The target is the tRNA-intron lyase of Hepatospora eriocheir.

Target sequence, which may be a single domain: MIDKQNSLKLVKDWIKSNNLYYTDGIKYGMDLLLYLDDPDKVHSTYGLIIYNEQITYEYLIALQRVCASCKKVLLIVKVGENEELEFLSVKRFNNL

Starting nanobody, numbered sequentially along the chain: QVQLVESGGGLVQAGGSLRLSCAASGNISRILSMGWYRQTPGSQRELVATIAIRSDNTAGNTNYVDSVKGRFTISGDNAKNTVYLQMSSLKPEDTAVYYCNLLSEEEEDYDLYEYWGQGTQVTVSS

The two are predicted to dock like this:
């Protein structure tokens, strides 16, 4: 079982390896804000949350509303036991 | 819907060169990044080189693993949705399956999708 601190490091590394950018998302209830360009030049495109089994459907709906109000997309990242990342939209998550 | 086809792998002697190509086909809304990763049996897939694609379709920043800096060069032909990896001064430890990787943004929902090629074997003999 991989802990949240290690999962966060894996996600940050993945963002950097793709030449993307992130900042702390705590003010929005997110783990990260993801940017497709330099944060000094653009607004973030995604609010990112790392999946865990304690996240309720009601909590995700609340996060979705926050993202919608700020014109962001909610992105859910699942970190597998082999440290592989799976990116789930709210649509794909609801169908699991 | 998106397919990545690698080519250019093969057997080469240490000190030699190879050029890998990866062509993306299918309905791709917006490419954010392309690149290569490599894997040996029993190990995790590791980053080799990536190149960002800017919103105006020009090449952006590159990223390399330290062990290939100065020997490998990544470049793109954005008109053909193709990325290249020029490998020179090859060493036996570069032997691996090289996988093309593409990160895209979906036009309708803005979700991110990651695609992988089937891989091409590079074998460097001493």
């Amino acid at each position: 079982m991989i802990d949240k601190q290690n999962s966060l490091k894996l996600v940050k590394d993945w963002i950097k390896s793709n030449n993307l950018y992130y900042t702390d998302g705590i003010k929005y209830g997110m783990d990260l804000l993801l940017y497709l360009d330099d944060p000094d030049k653009v607004h973030s495109t995604y609010g990112l949350i790392i999946y865990n089994e304690q996240i309720t459907y009601e909590y995700l709906i609340a996060l979705q509303r926050v993202c919608a109000s700020c014109k962001k997309v909610l992105l859910i990242v699942k970190v597998g036991e082999n440290e592989e990342l799976e990116f789930l939209s709210v649509k794909r998550f609801n169908n699991l | 819907q998106v397919q990545l086809v690698e080519s250019g792998g093969g057997l080469v002697q240490a000190g030699g060169s190879l050029r890998l190509s990866c062509a993306a086909s299918g309905n791709i809304s917006r490419i954010l990044s392309m690149g290569w990763y490599r894997q040996t049996p029993g190990s995790q897939r590791e980053l080799v080189a990536t190149i960002a694609i800017r919103s105006d379709n020009t090449a952006g920043n590159t990223n390399y693993v330290d062990s290939v800096k100065g020997r490998f060069t990544i470049s793109g032909d954005n008109a053909k949705n193709t990325v290249y990896l020029q490998m020179s001064s090859l060493k036996p430890e570069d032997t691996a399956v090289y996988y093309c990787n593409l990160l895209s943004e979906e036009e309708e929902d803005y979700d991110l999708y990651e695609y992988w090629g089937q891989g091409t074997q590079v074998t460097v003999s001493s």

Every structure and every effect on binding described here is a computed prediction, not a measurement.

What does S33G+Y110L+D111E do to the starting nanobody?

In the binder's CDR1, S33 rests against target N18. In CDR3, Y110 touches target V73 and makes a backbone hydrogen bond to target Y46, while D111 hydrogen-bonds to target S89. The modelled interaction gets much weaker, and the start remains the working design. The variant cannot be placed reliably on the target, and no single mutation can be blamed.

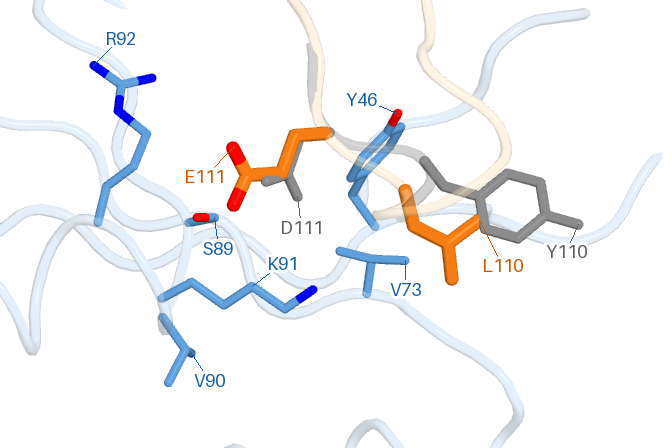
D111E and Y110L overlaid on the earlier pose near target Y46, V73 and S89, with old side chains gray, new ones orange and target residues blue. Only one of the repeated predictions is pictured each time, with dashes for its possible hydrogen bonds; the description keeps to bonds found in a majority of the models.

How does L32I+T50A+Y110L compare?

Binder L32 in CDR1 lies against target L36, T50 in CDR2 hydrogen-bonds to the target's N19 and S17 backbone, and Y110 meets target Y46 and V73. This variant is inferior by the score and is dropped. Its pose is uncertain. Alanine lacks threonine's hydrogen-bonding hydroxyl, a plausible cost, though the other mutations may contribute.

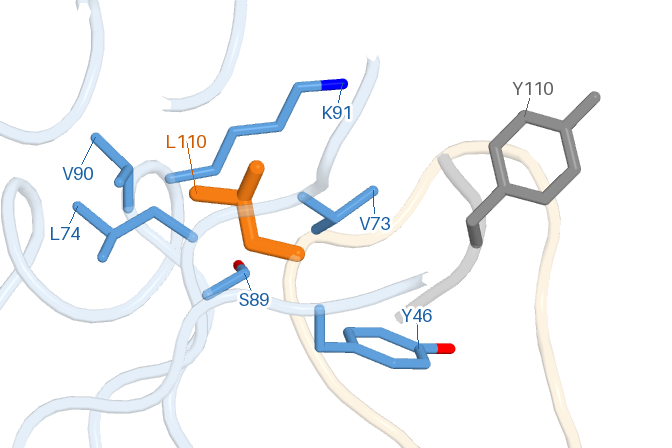
Y110L overlaid on the earlier pose, among target Y46, V73 and K91.

What happens with A52E+Y110H+L112E?

A52 in CDR2 touches target N19, while Y110 and L112 in CDR3 both engage target Y46. The score rates the variant far inferior, so the working design stays. No dependable pose emerges. Burying carboxylates where nonpolar side chains sat could be costly, but that cannot be separated from the effect of the histidine.

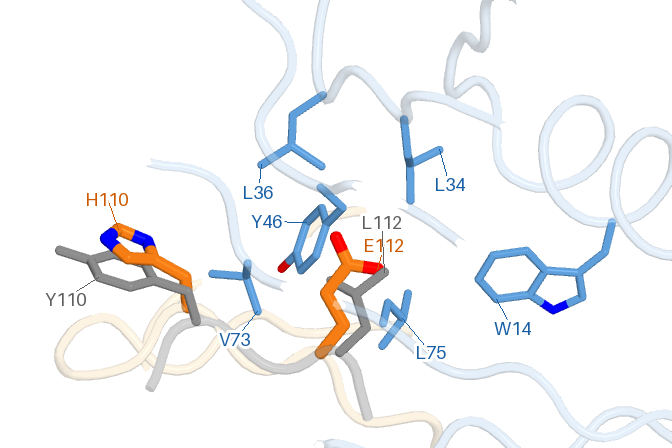
L112E and Y110H overlaid on the earlier pose, near target Y46, V73 and L75.

What is the effect of D111G?

The CDR3 aspartate sits against target S89 and hydrogen-bonds to it. With glycine, the modelled interaction gets stronger, and this variant becomes the working design. G111 only grazes target S89, but binder E108 gains a backbone hydrogen bond to target K91. Glycine may let the loop settle more comfortably along this target strand, and it also removes a charge from a very acidic loop.

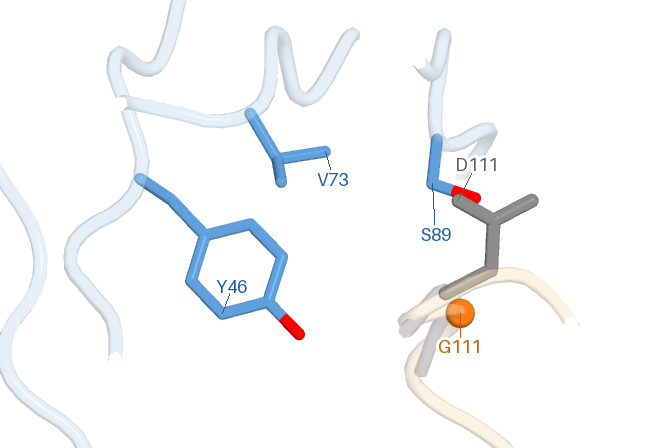
D111G beside target Y46, V73 and S89.

What about E105Q?

E105 in CDR3 touches target L36 and hydrogen-bonds to target Y46. The variant is far superior by the score, and the mutation is carried forward. Q105 keeps the bond to Y46, and binder G111 gains a backbone hydrogen bond to target S89, although binder N61 loses one to target N19. Glutamine offers the same reach without the charge, so it is probably easier to shield from water at the interface.

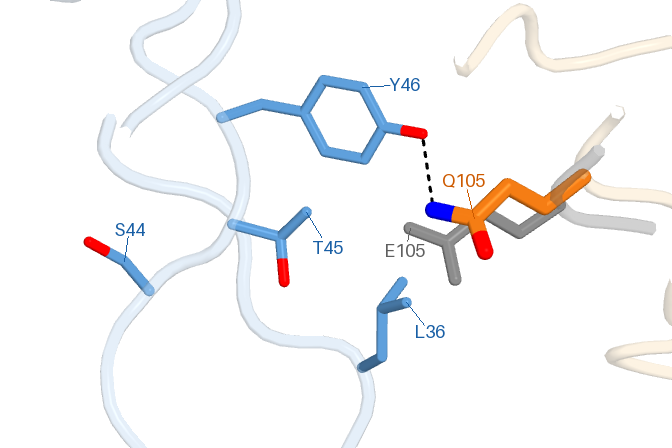
E105Q with target L36, T45 and Y46.

How does S55N fare?

S55 in CDR2 has no lasting contact with the target. The modelled interaction is essentially unchanged, and the mutation is not kept. Asparagine finds no regular partner either, which likely explains why the swap matters so little.

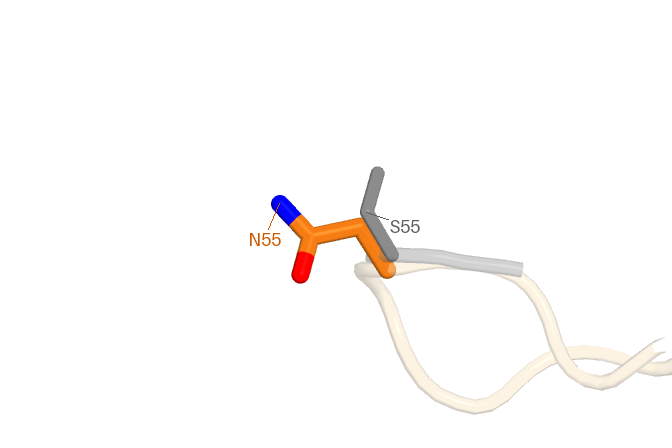
S55N, with no target residue near enough to be drawn.

What comes of A52S+D56G+N57Y?

Of these CDR2 residues, only A52 holds a steady contact, with target N19. The variant is about level by the score, so it is set aside. Y57 lies against target L36, D37 and V42, binder R54 hydrogen-bonds to the target backbone at N19 and L36, and the backbone of binder T58 bonds to target D37. However, S52 only brushes N19 and framework L47 leaves target S17, so gains and losses may cancel.

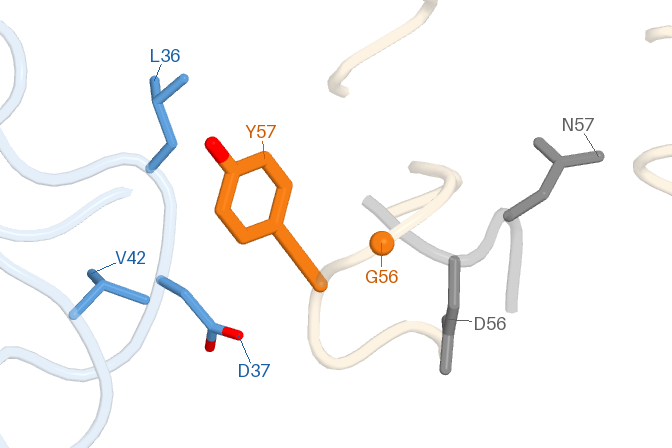
N57Y and D56G near target L36, D37 and V42, with the old binder overlaid on the new pose.

What does L103M change?

L103 in CDR3 nestles against W14 and N18 on a target helix. The modelled interaction gets much weaker, and leucine stays. Methionine touches both residues and also reaches target L20, yet binder G111 loses its backbone bond to target S89 and binder E114 no longer rests on W14. The longer side chain may gain its extra contact by displacing the rest of CDR3.

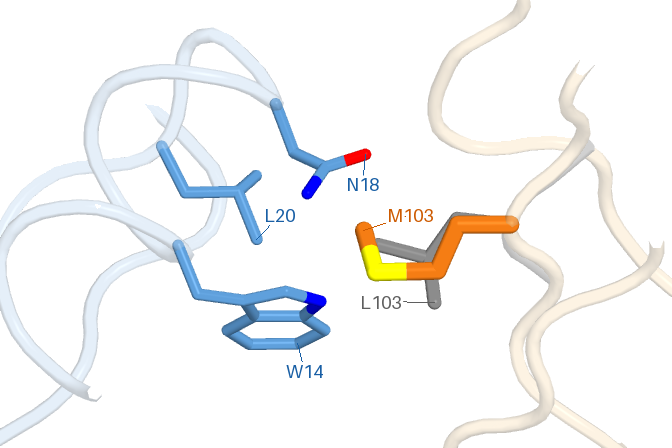
L103M against target W14, N18 and L20.

And Q105N?

Binder Q105 hydrogen-bonds to target Y46. The asparagine variant proves far inferior by the score and is discarded. It still bonds to Y46, but the G111 backbone bond to target S89 and the packing of binder E114 against target W14 both disappear. Being one methylene shorter, asparagine probably has to pull the loop out of position to reach the same partner.

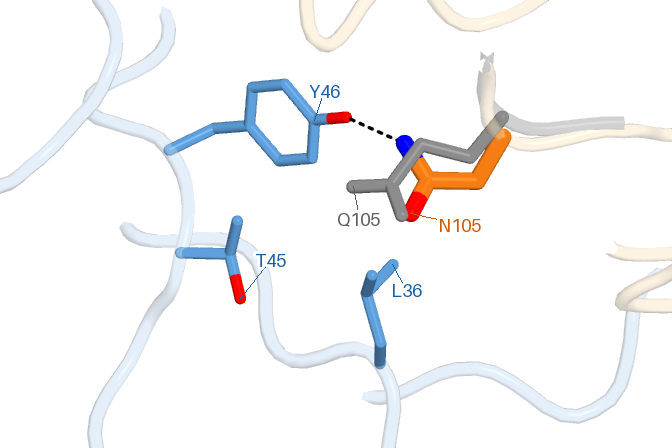
Q105N with target L36, T45 and Y46.

How does the design respond to R30E?

R30 in CDR1 makes only glancing contact with target L36. Reversing its charge leaves the modelled interaction about the same, and arginine is retained. E30 has no steady partner, and binder L47 loses its contact with target S17. Charge at this peripheral position seems to count for little.

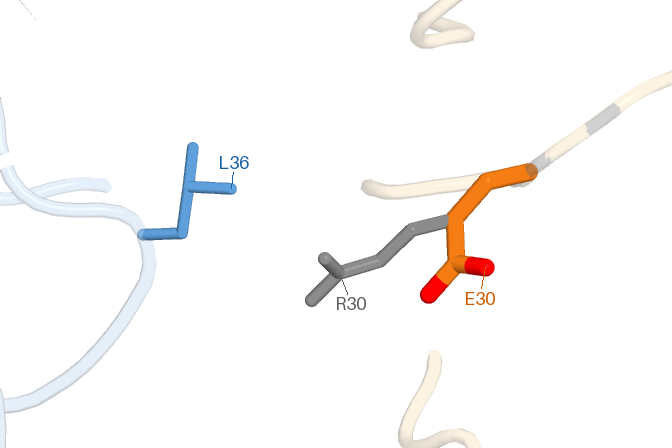
R30E near target L36.

What follows from L32V+A52I+L103W?

Binder L32 touches target L36, A52 touches target N19, and L103 touches target W14 and N18. The modelled interaction becomes far weaker, so none of the mutations is kept. V32 and I52 both add contact with target L20, W103 lies against target W14 and F87, and new hydrogen bonds form from CDR1 and CDR2. In CDR3, however, G111 loses its bond to target S89, and E114 loses both its bond and its packing with target W14. The resemblance to L103M suggests that tryptophan disturbs the loop, though this variant does not isolate it.

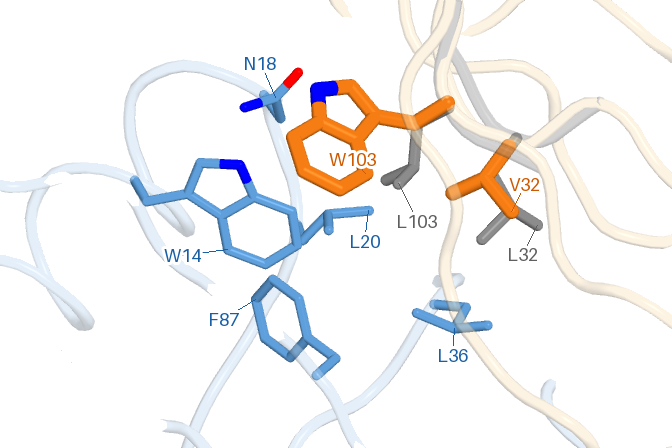
L103W and L32V among target W14, N18, L20, L36 and F87.

What happens with E114V?

E114 in CDR3 rests on target W14 and hydrogen-bonds to it. By the score, valine is inferior, and glutamate stays. V114 merely skims target W14 and F87, while the binder also loses the L47 contact with target S17 and the G111 bond to target S89. Valine's side chain cannot accept a hydrogen bond from the indole, which may loosen this end of the loop.

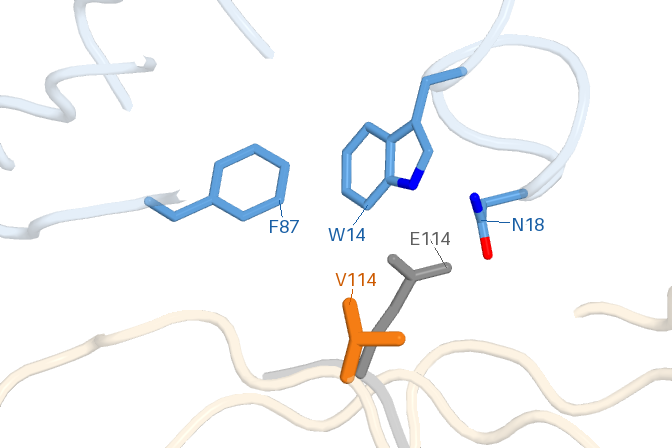
E114V beside target W14, N18 and F87.

What does A52P do?

A52 in CDR2 sits against target N19. The variant scores about even with the working design and is not adopted. Proline preserves the contact, and N19 gains hydrogen bonds from binder S33 and the backbone of binder N61. The compact ring appears to fit, but the contacts do not explain why the added bonds bring no benefit.

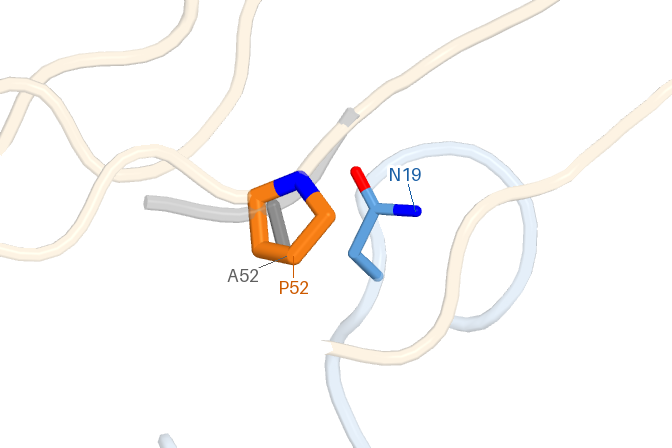
A52P next to target N19.

How does L112R compare?

L112 in CDR3 lies against target Y46. The modelled interaction gets much weaker, and leucine is kept. With no trustworthy pose, arginine's contacts are unknown. A long, charged side chain is probably a poor match for a spot where leucine supplies compact, nonpolar packing.

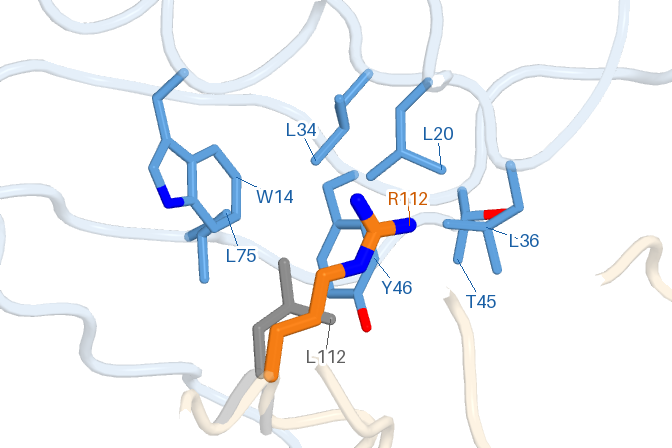
L112R overlaid on the earlier pose, near target W14, L34, Y46 and L75.

What is the effect of T50F+Y110F+L112M?

Binder T50 hydrogen-bonds to the target's S17 backbone and N19. Y110 contacts target T45, Y46, V73 and K91, and L112 also meets target Y46. The combination is far inferior by the score and is dropped. It has no settled placement on the target. Replacing the small, polar T50 with a bulky ring is the most drastic chemical change, but the share of each mutation is unknown.

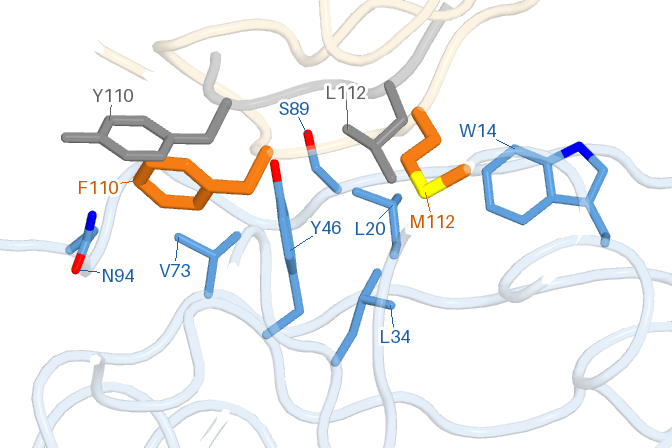
Y110F and L112M overlaid on the earlier pose, near target L34, Y46 and V73.

What about S33I?

S33 in CDR1 sits against target N18. Isoleucine makes the modelled interaction much weaker, so serine remains. The variant's position on the target is unresolved. A larger, branched, nonpolar side chain may crowd the polar end of the target helix.

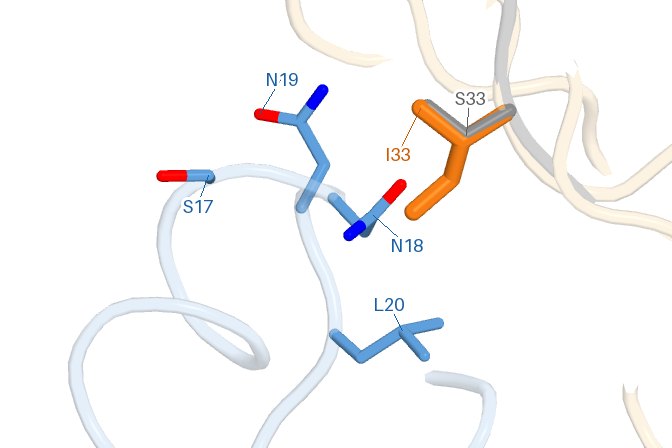
S33I overlaid on the earlier pose, beside target S17, N18, N19 and L20.

How does I53M+D56G+D109T fare?

I53 and D56 in CDR2 have no regular target partners, while D109 in CDR3 bonds through its backbone to target S89. The variant is superior by the score and becomes the working design. T109 keeps that bond, M53 makes no steady contact, and G56 just brushes target D37. Nearby, binder R54 gains hydrogen bonds to the target backbone at N19 and L36, and the backbone of binder N57 bonds to target D37. Packing is lost between binder A52 and target N19, and between binder E114 and target W14.

Removing D56 may ease the approach of CDR2 to the acidic target D37. Yet A52S+D56G+N57Y produces the same R54 bonds without a gain, so neither those bonds nor any one mutation can take the credit.

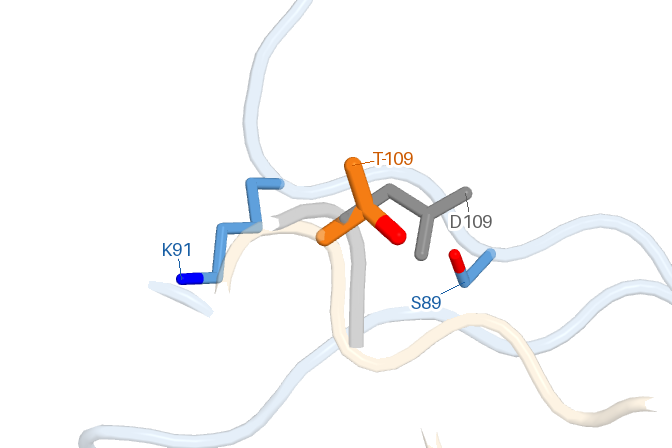
D109T with target S89 and K91.

What comes of I51N+R54L+T58M?

In CDR2, I51 grazes target N19, and R54 bonds to the target backbone at N19 and L36. T58 lies against target Y21, D37 and D38 and hydrogen-bonds to D37. The modelled interaction gets far weaker, and the working design stands. No reliable pose is found. Leucine and methionine cannot reproduce the side-chain hydrogen bonds of R54 and T58, a likely cost, though I51N could also unsettle the loop's base.

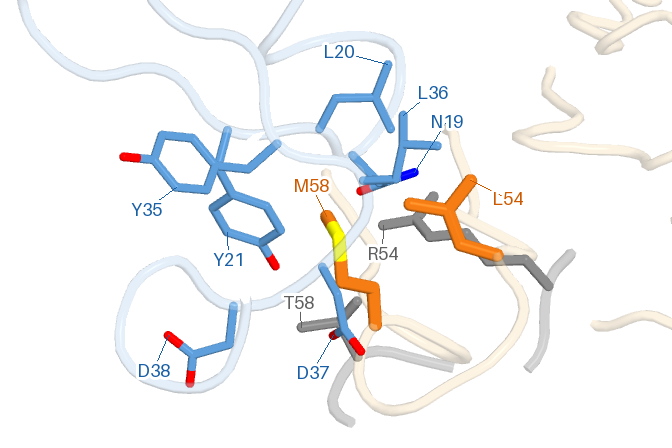
R54L and T58M overlaid on the earlier pose, near target N19, Y21, L36 and D37.

What does Y110F do on its own?

Binder Y110 rests against target T45, Y46, V73 and K91, with a backbone hydrogen bond to Y46. The modelled interaction holds about steady, and tyrosine is retained. Phenylalanine makes the same contacts, suggesting that the hydroxyl is dispensable. The large loss with T50F+Y110F+L112M therefore more likely comes from one or both of the other mutations.

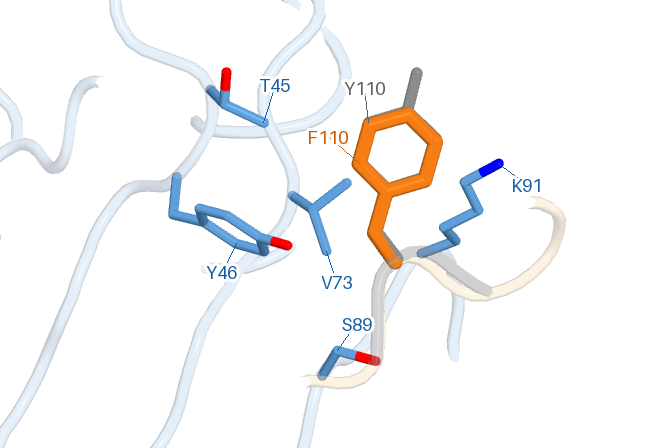
Y110F among target T45, Y46, V73 and K91.

Which design is the best overall?

It carries I53M+D56G+E105Q+D109T+D111G. It is far superior to the start by the score, and its interface is predicted with confidence.

Its sequence is: QVQLVESGGGLVQAGGSLRLSCAASGNISRILSMGWYRQTPGSQRELVATIAMRSGNTAGNTNYVDSVKGRFTISGDNAKNTVYLQMSSLKPEDTAVYYCNLLSQEEETYGLYEYWGQGTQVTVSS

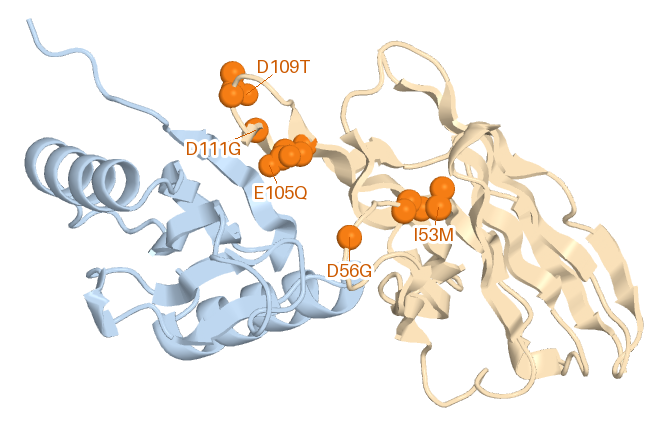
The whole final complex, with the target pale blue, the binder pale orange and the side chains that differ from the start as orange spheres.

What does this target want from a binder?

The predictions favor a CDR3 whose backbone hydrogen-bonds to target Y46, S89 and K91, using binder positions 108 to 111. Glycine at 111 and a neutral amide with glutamine's reach at 105 appear to support this fit. Around them, the favored binder has leucine at 103 against target W14 and N18, an aromatic ring at 110, leucine at 112 against target Y46 and L75, and glutamate at 114 to bond with target W14.

In CDR1 and CDR2, the predictions favor small polar residues, S33 and T50, facing target S17 to N19, with binder L32 against target L36. Binder R54, N57 and T58 add hydrogen bonds to the target loops around N19, L36 and D37, though their separate contributions are untested. R30E, A52P, S55N and Y110F make little difference.

The predicted liabilities are a bulky branched residue at binder position 33, a longer side chain at 103, a shorter or acidic one at 105, a charge at 112, and loss of the hydrogen-bond acceptor at 114. Extra contacts do not appear to pay when CDR3 gives up its backbone bond from G111 to target S89 in exchange.